Client: The target is adenosylcobinamide kinase from Eubacteriales: MELYIGGFAQGKLEYVKRRYNENQKTEKLFVKVIDCADSHYKKMLLETECDVLILNHLHLWVRDLLDEGMEEEKIQTTILSWIKSNPDVIVICDELGNGIVPIKKQERIWREQTGRLMIELAKQAERVERILCGLGQRLK

The starting minibinder is: SPEVMALTKQLFDTREQMKVQPKILEAEKTKPSAAEMSRLLKKFFKTYFLLLMAGGELTPSIKEAIEDADEYAAILKKVEAEIKANQ

Consultant: All the structures and binding effects discussed here are computed predictions, not laboratory measurements.

Client: The first variant changes F to R at binder position 49, where the ring rests against target W61, T78, S81 and W82. What happens?

Consultant: A large predicted loss, so the starting design remains the parent, the design we build on. The variant has no reliable placement on the target, probably because a patch lined with tryptophans is a poor place to bury a charge.

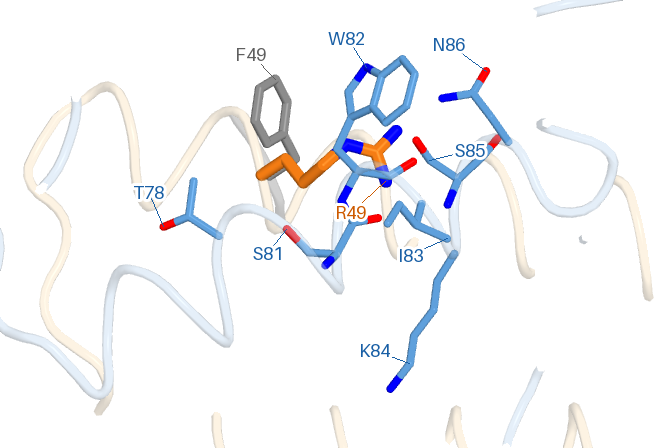
F to R at position 49, overlaid on the parent's pose, with the old side chain gray, the new one orange and target residues, including T78, S81 and W82, blue. These views use one predicted model apiece and draw its polar contacts as dashes; some don't hold up in repeat predictions, and the text doesn't count them.

Client: What about L to Q at position 50, L to Y at 58 and D to E at 70? Binder L50 grazes target L46, L58 has no regular partner, and D70 forms a salt bridge with target K84.

Consultant: The modelled interface deteriorates, and the parent stays. E70 keeps the bridge, and Q50 and F49 meet target L46, but binder G56 loses its backbone hydrogen bond to target K74. That may matter, though no single edit can be blamed.

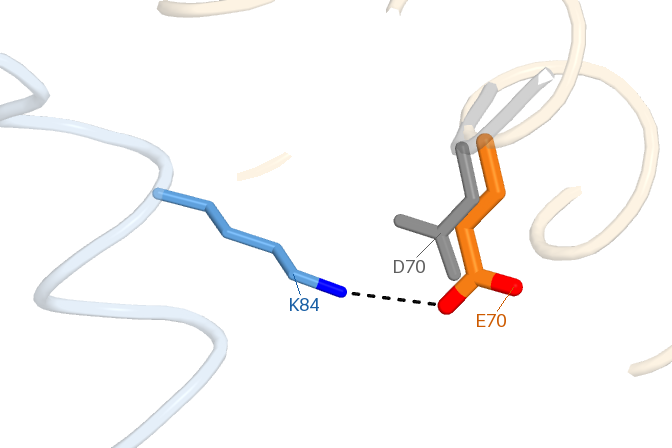
D to E at position 70, beside target K84.

Client: Next come F to R at position 45 and L to K at 58. Of these, only F45 has steady contacts, with target K84 and S85.

Consultant: The pair is expected to hurt badly and is dropped. No dependable binding arrangement emerges. Replacing a nonpolar ring with a positive charge beside target K84 is a plausible cause.

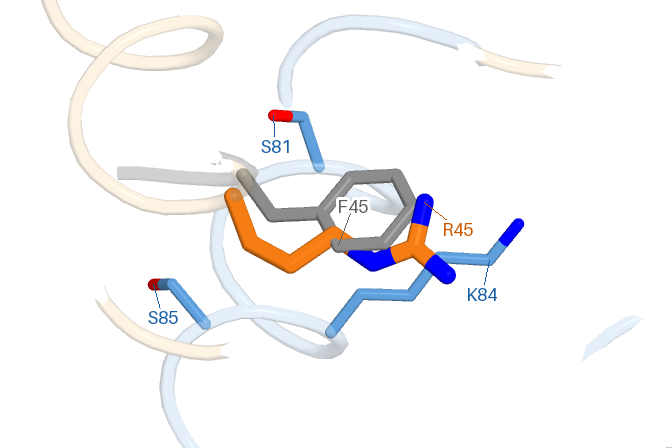
F to R at position 45, with target S81, K84 and S85.

Client: And K to T at position 46 with L to F at 50? Both old residues brush target L46, and binder K46 also skims target S85.

Consultant: That gives a predicted loss, so neither is kept. F50 settles against target L46, and binder K42 trades its contact with target P87 for hydrogen bonds to S85 and N86. Meanwhile, binder M53 leaves target T78 and G56 loses its bond to target K74, suggesting that one end gains contacts at the other's expense.

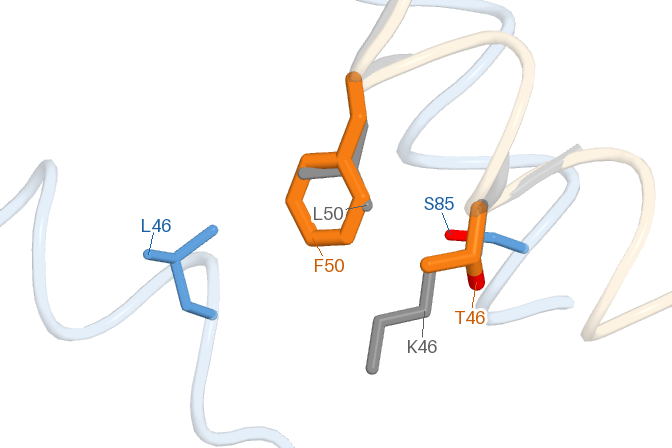
K to T at position 46 and L to F at 50, near target L46 and S85.

Client: How does Y to F at position 48 fare? The tyrosine lies against target S81.

Consultant: The modelled interface improves, and this variant becomes the parent. F48 touches target T77 as well as S81. Removing the hydroxyl may let the ring sit more comfortably against the target helix.

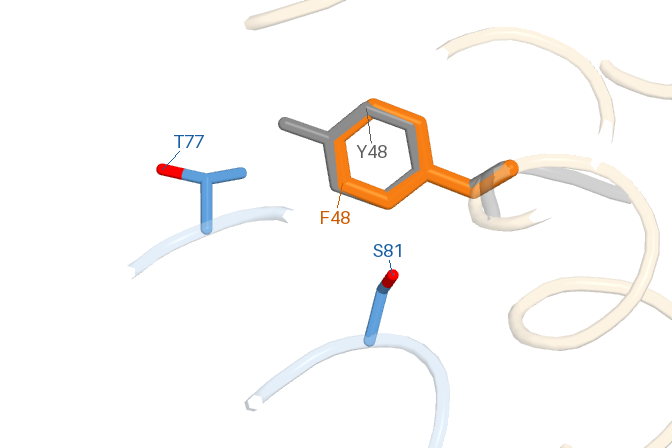
Y to F at position 48, with target T77 and S81.

Client: What about F to H at position 45, the ring covering target K84 and S85?

Consultant: It is expected to hurt, so F45 stays. Histidine touches the same residues, so the contacts alone don't explain the loss. Its smaller, more polar ring may cover the hydrocarbon part of target K84 less well.

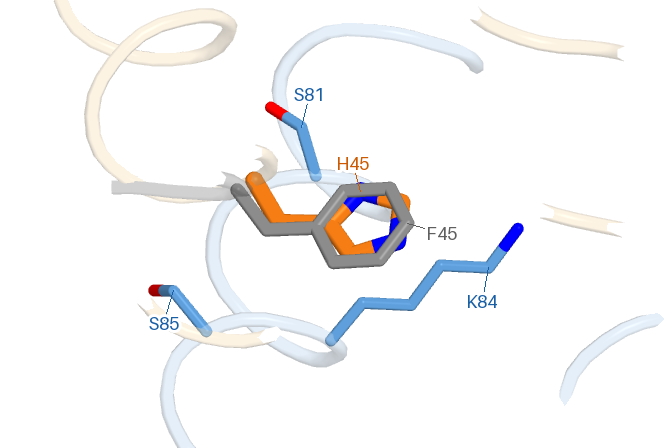
F to H at position 45, facing target S81, K84 and S85.

Client: Suppose that same ring changes, F to I at position 45, along with K to R at 46, which lightly touches target L46 and S85?

Consultant: The modelled interface deteriorates sharply, and both are discarded. I45 contacts target S81, K84 and S85, and R46 hydrogen-bonds to the backbone of target L46. However, binder K42, F49 and D70 lose their respective contacts with target P87, S81 and K84. Perhaps the branched side chain shifts how the helix sits.

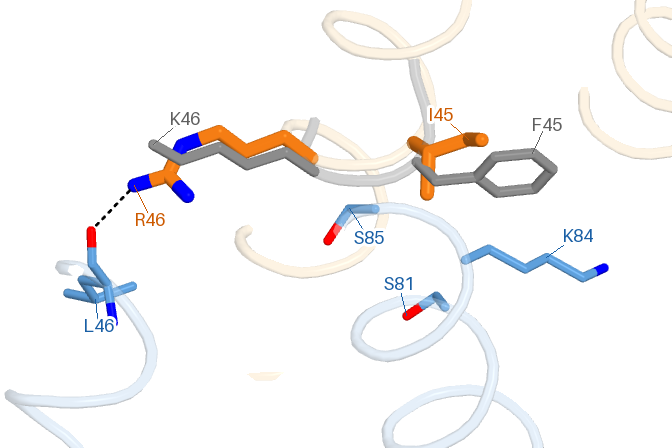
F to I at position 45 and K to R at 46, with target L46, S81, K84 and S85.

Client: Now F to V at position 45 and G to Q at 56. The ring lies on target K84 and S85, and the loop glycine's backbone bonds to target K74.

Consultant: The predicted loss is large, and the parent stands. The binder's placement becomes uncertain. Valine may be too small, or the loop may need glycine's flexibility; this variant cannot separate the two.

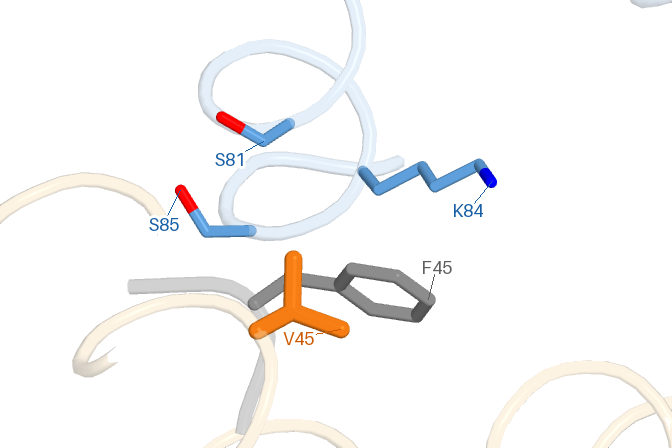
F to V at position 45, near target S81, K84 and S85.

Client: What of F to V at position 49 with K to G at 77? Binder F49 sits against target W61, T78, S81 and W82, while K77 just reaches target Q124.

Consultant: Together they are expected to hurt greatly, so neither carries forward. V49 retains only target S81 and W82. Binder L50 gains target L46, but M53 loses target T78. Valine probably underfills the site, and glycine may also weaken the binder's third helix.

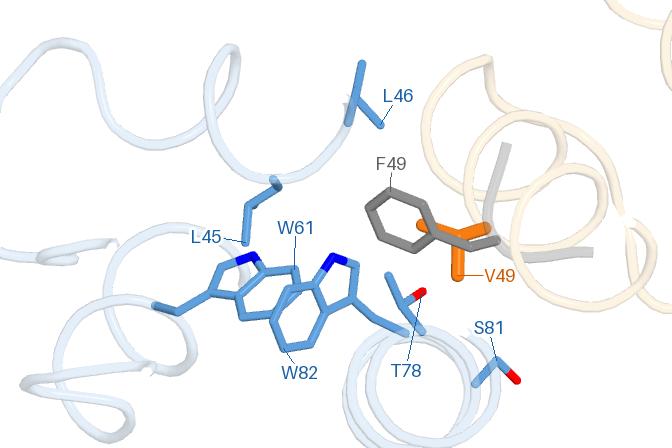
F to V at position 49, among target W61, T78, S81 and W82.

Client: And F to L at position 48 with I to T at 75? F48 touches target T77 and S81, while I75 has no lasting target contact.

Consultant: A predicted gain, making this the new parent. L48 touches only target S81, T75 stays off the interface, and binder F49 now also reaches target L45. A smaller neighbor might let F49 settle better, though either edit could contribute.

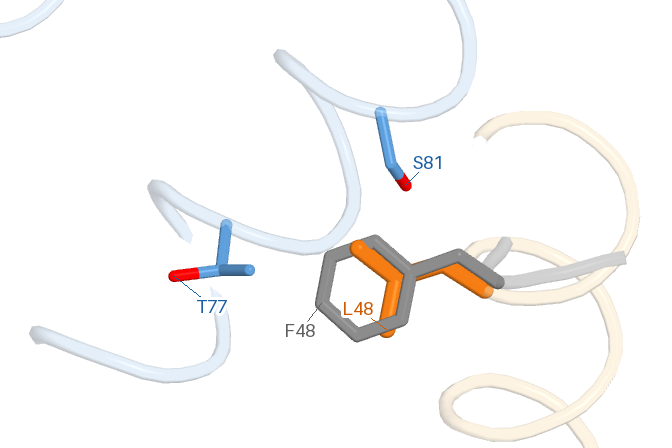
F to L at position 48, beside target T77 and S81.

Client: Next are K to Y at position 42 and K to Y at 46. Binder K42 leans on target P87, and K46 grazes target S85.

Consultant: The modelled interface deteriorates severely, so both lysines stay. There is no trustworthy bound arrangement to inspect, but two bulky rings may crowd this edge.

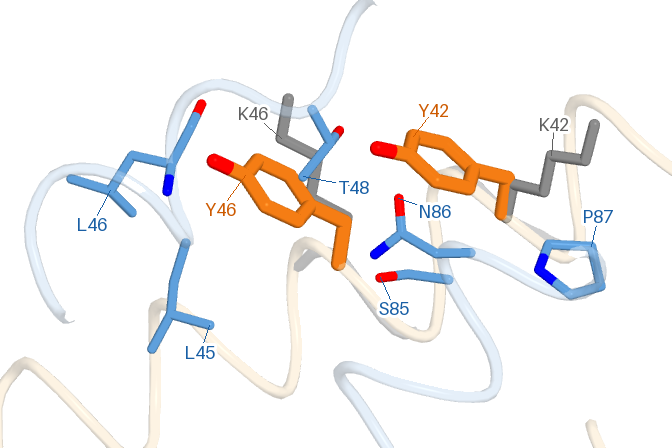
K to Y at positions 42 and 46, overlaid on the parent's pose near target L46, S85 and P87.

Client: How about F to L at position 12, E to A at 26 and F to Y at 49? Only F49 engages the target, at L45, W61, T78, S81 and W82, with a backbone hydrogen bond to S81.

Consultant: The prediction is essentially unchanged, and the parent is retained. Y49 keeps everything except target L45, and binder L58 picks up target K74. The site apparently tolerates another aromatic ring of similar size.

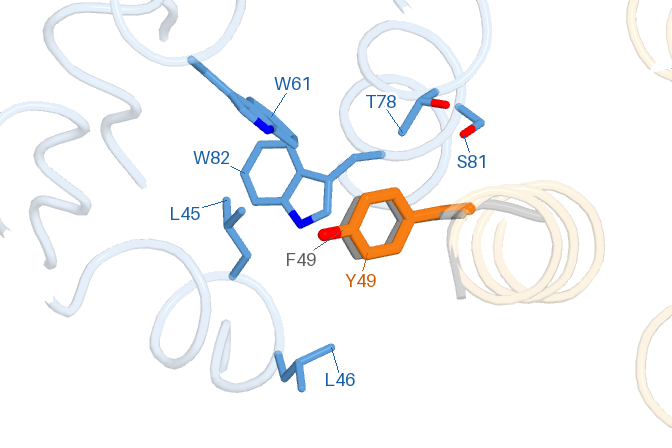
F to Y at position 49, with target L45, W61, T78, S81 and W82.

Client: Consider K to I at position 63, I to E at 66 and D to R at 70. K63 and D70 form salt bridges with target E73 and K84 respectively, and I66 brushes target T77.

Consultant: They are expected neither to help nor to hurt, so the parent stays. Both original bridges vanish, and R70 puts a like charge near target K84. However, E66 forms its own bridge to that lysine, which may compensate.

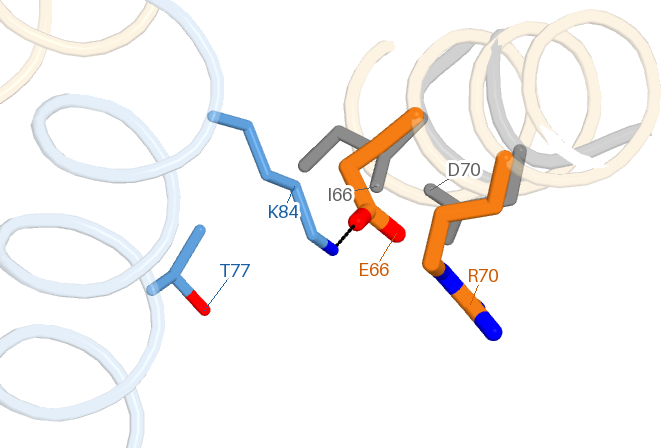
D to R at position 70 and I to E at 66, with target T77 and K84.

Client: And S to R at position 38 with E to K at 67? Neither holds a steady target contact.

Consultant: The modelled interface holds about level, and the edits are set aside. The new side chains find no partners either, which likely explains it.

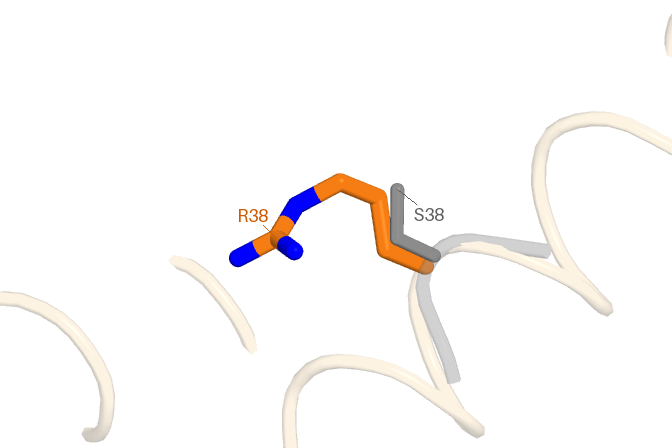
S to R at position 38, with no target residue close enough to draw.

Client: What about P to V at position 22, P to E at 32 and A to R at 73? None of these consistently touches the target.

Consultant: The combination is expected to help and becomes the parent. Binder R73 hydrogen-bonds to target Q124 despite lying near the positive target K84, and binder L58 gains target K74. V22 and E32 make no steady contacts, but replacing prolines could stabilize their helices. The credit can't be assigned to one edit.

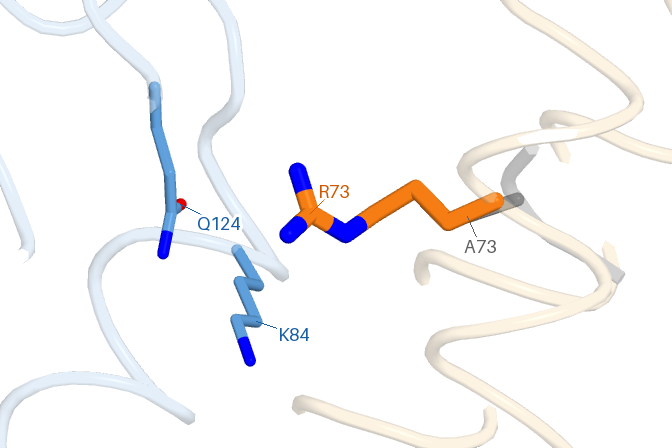
A to R at position 73, with target K84 and Q124.

Client: How does Q to E at position 10 do? That binder glutamine has no regular target partner.

Consultant: There is no appreciable predicted change, so Q10 stays. The glutamate also lies away from the target, presumably too far for its charge to matter.

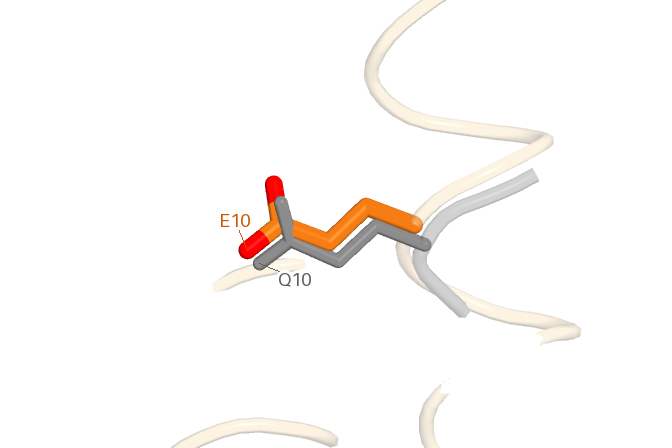
Q to E at position 10, with no target residue within drawing range.

Client: Which design is best overall?

Consultant: The current parent, a large predicted gain over the start, with a confidently modelled interface. It carries P to V at position 22, P to E at 32, Y to L at 48, A to R at 73 and I to T at 75.

Its sequence is: SPEVMALTKQLFDTREQMKVQVKILEAEKTKESAAEMSRLLKKFFKTLFLLLMAGGELTPSIKEAIEDADEYRATLKKVEAEIKANQ

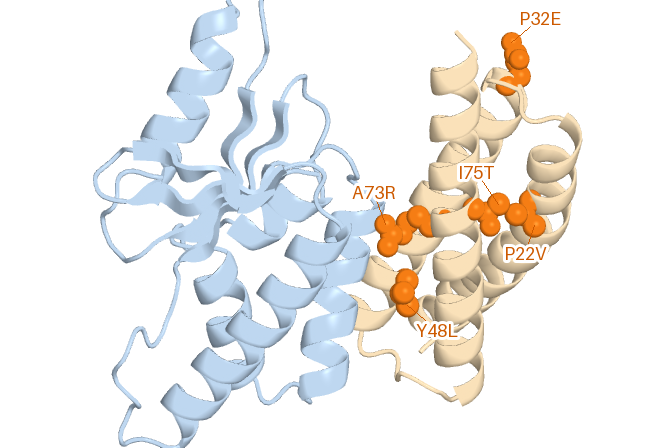
The final complex, with the target pale blue, the binder pale orange and side chains that differ from the start as orange spheres.

Client: So what does this target want from a binder?

Consultant: The predictions favor a nonpolar helix face laid along the target helix from K74 to S85. At binder position 49, they favor an aromatic ring against target W61 and W82. At 45, phenylalanine over target K84 and S85 does best among the residues tried, while 48 favors phenylalanine or leucine over tyrosine. Binder L52, M53 and L58 extend the packing around target K74, T77 and T78, and K42 rests on target P87.

Polar contacts surround this core: binder G56, K63, D70 and R73 pair with target K74, E73, K84 and Q124 respectively, though the salt bridges seem open to rearrangement. The predictions argue against arginine at 49 and histidine at 45. Less certainly, because those edits come in combinations, they also discourage arginine at 45, smaller branched residues at either aromatic position, paired tyrosines at 42 and 46, and replacing binder L50 or G56.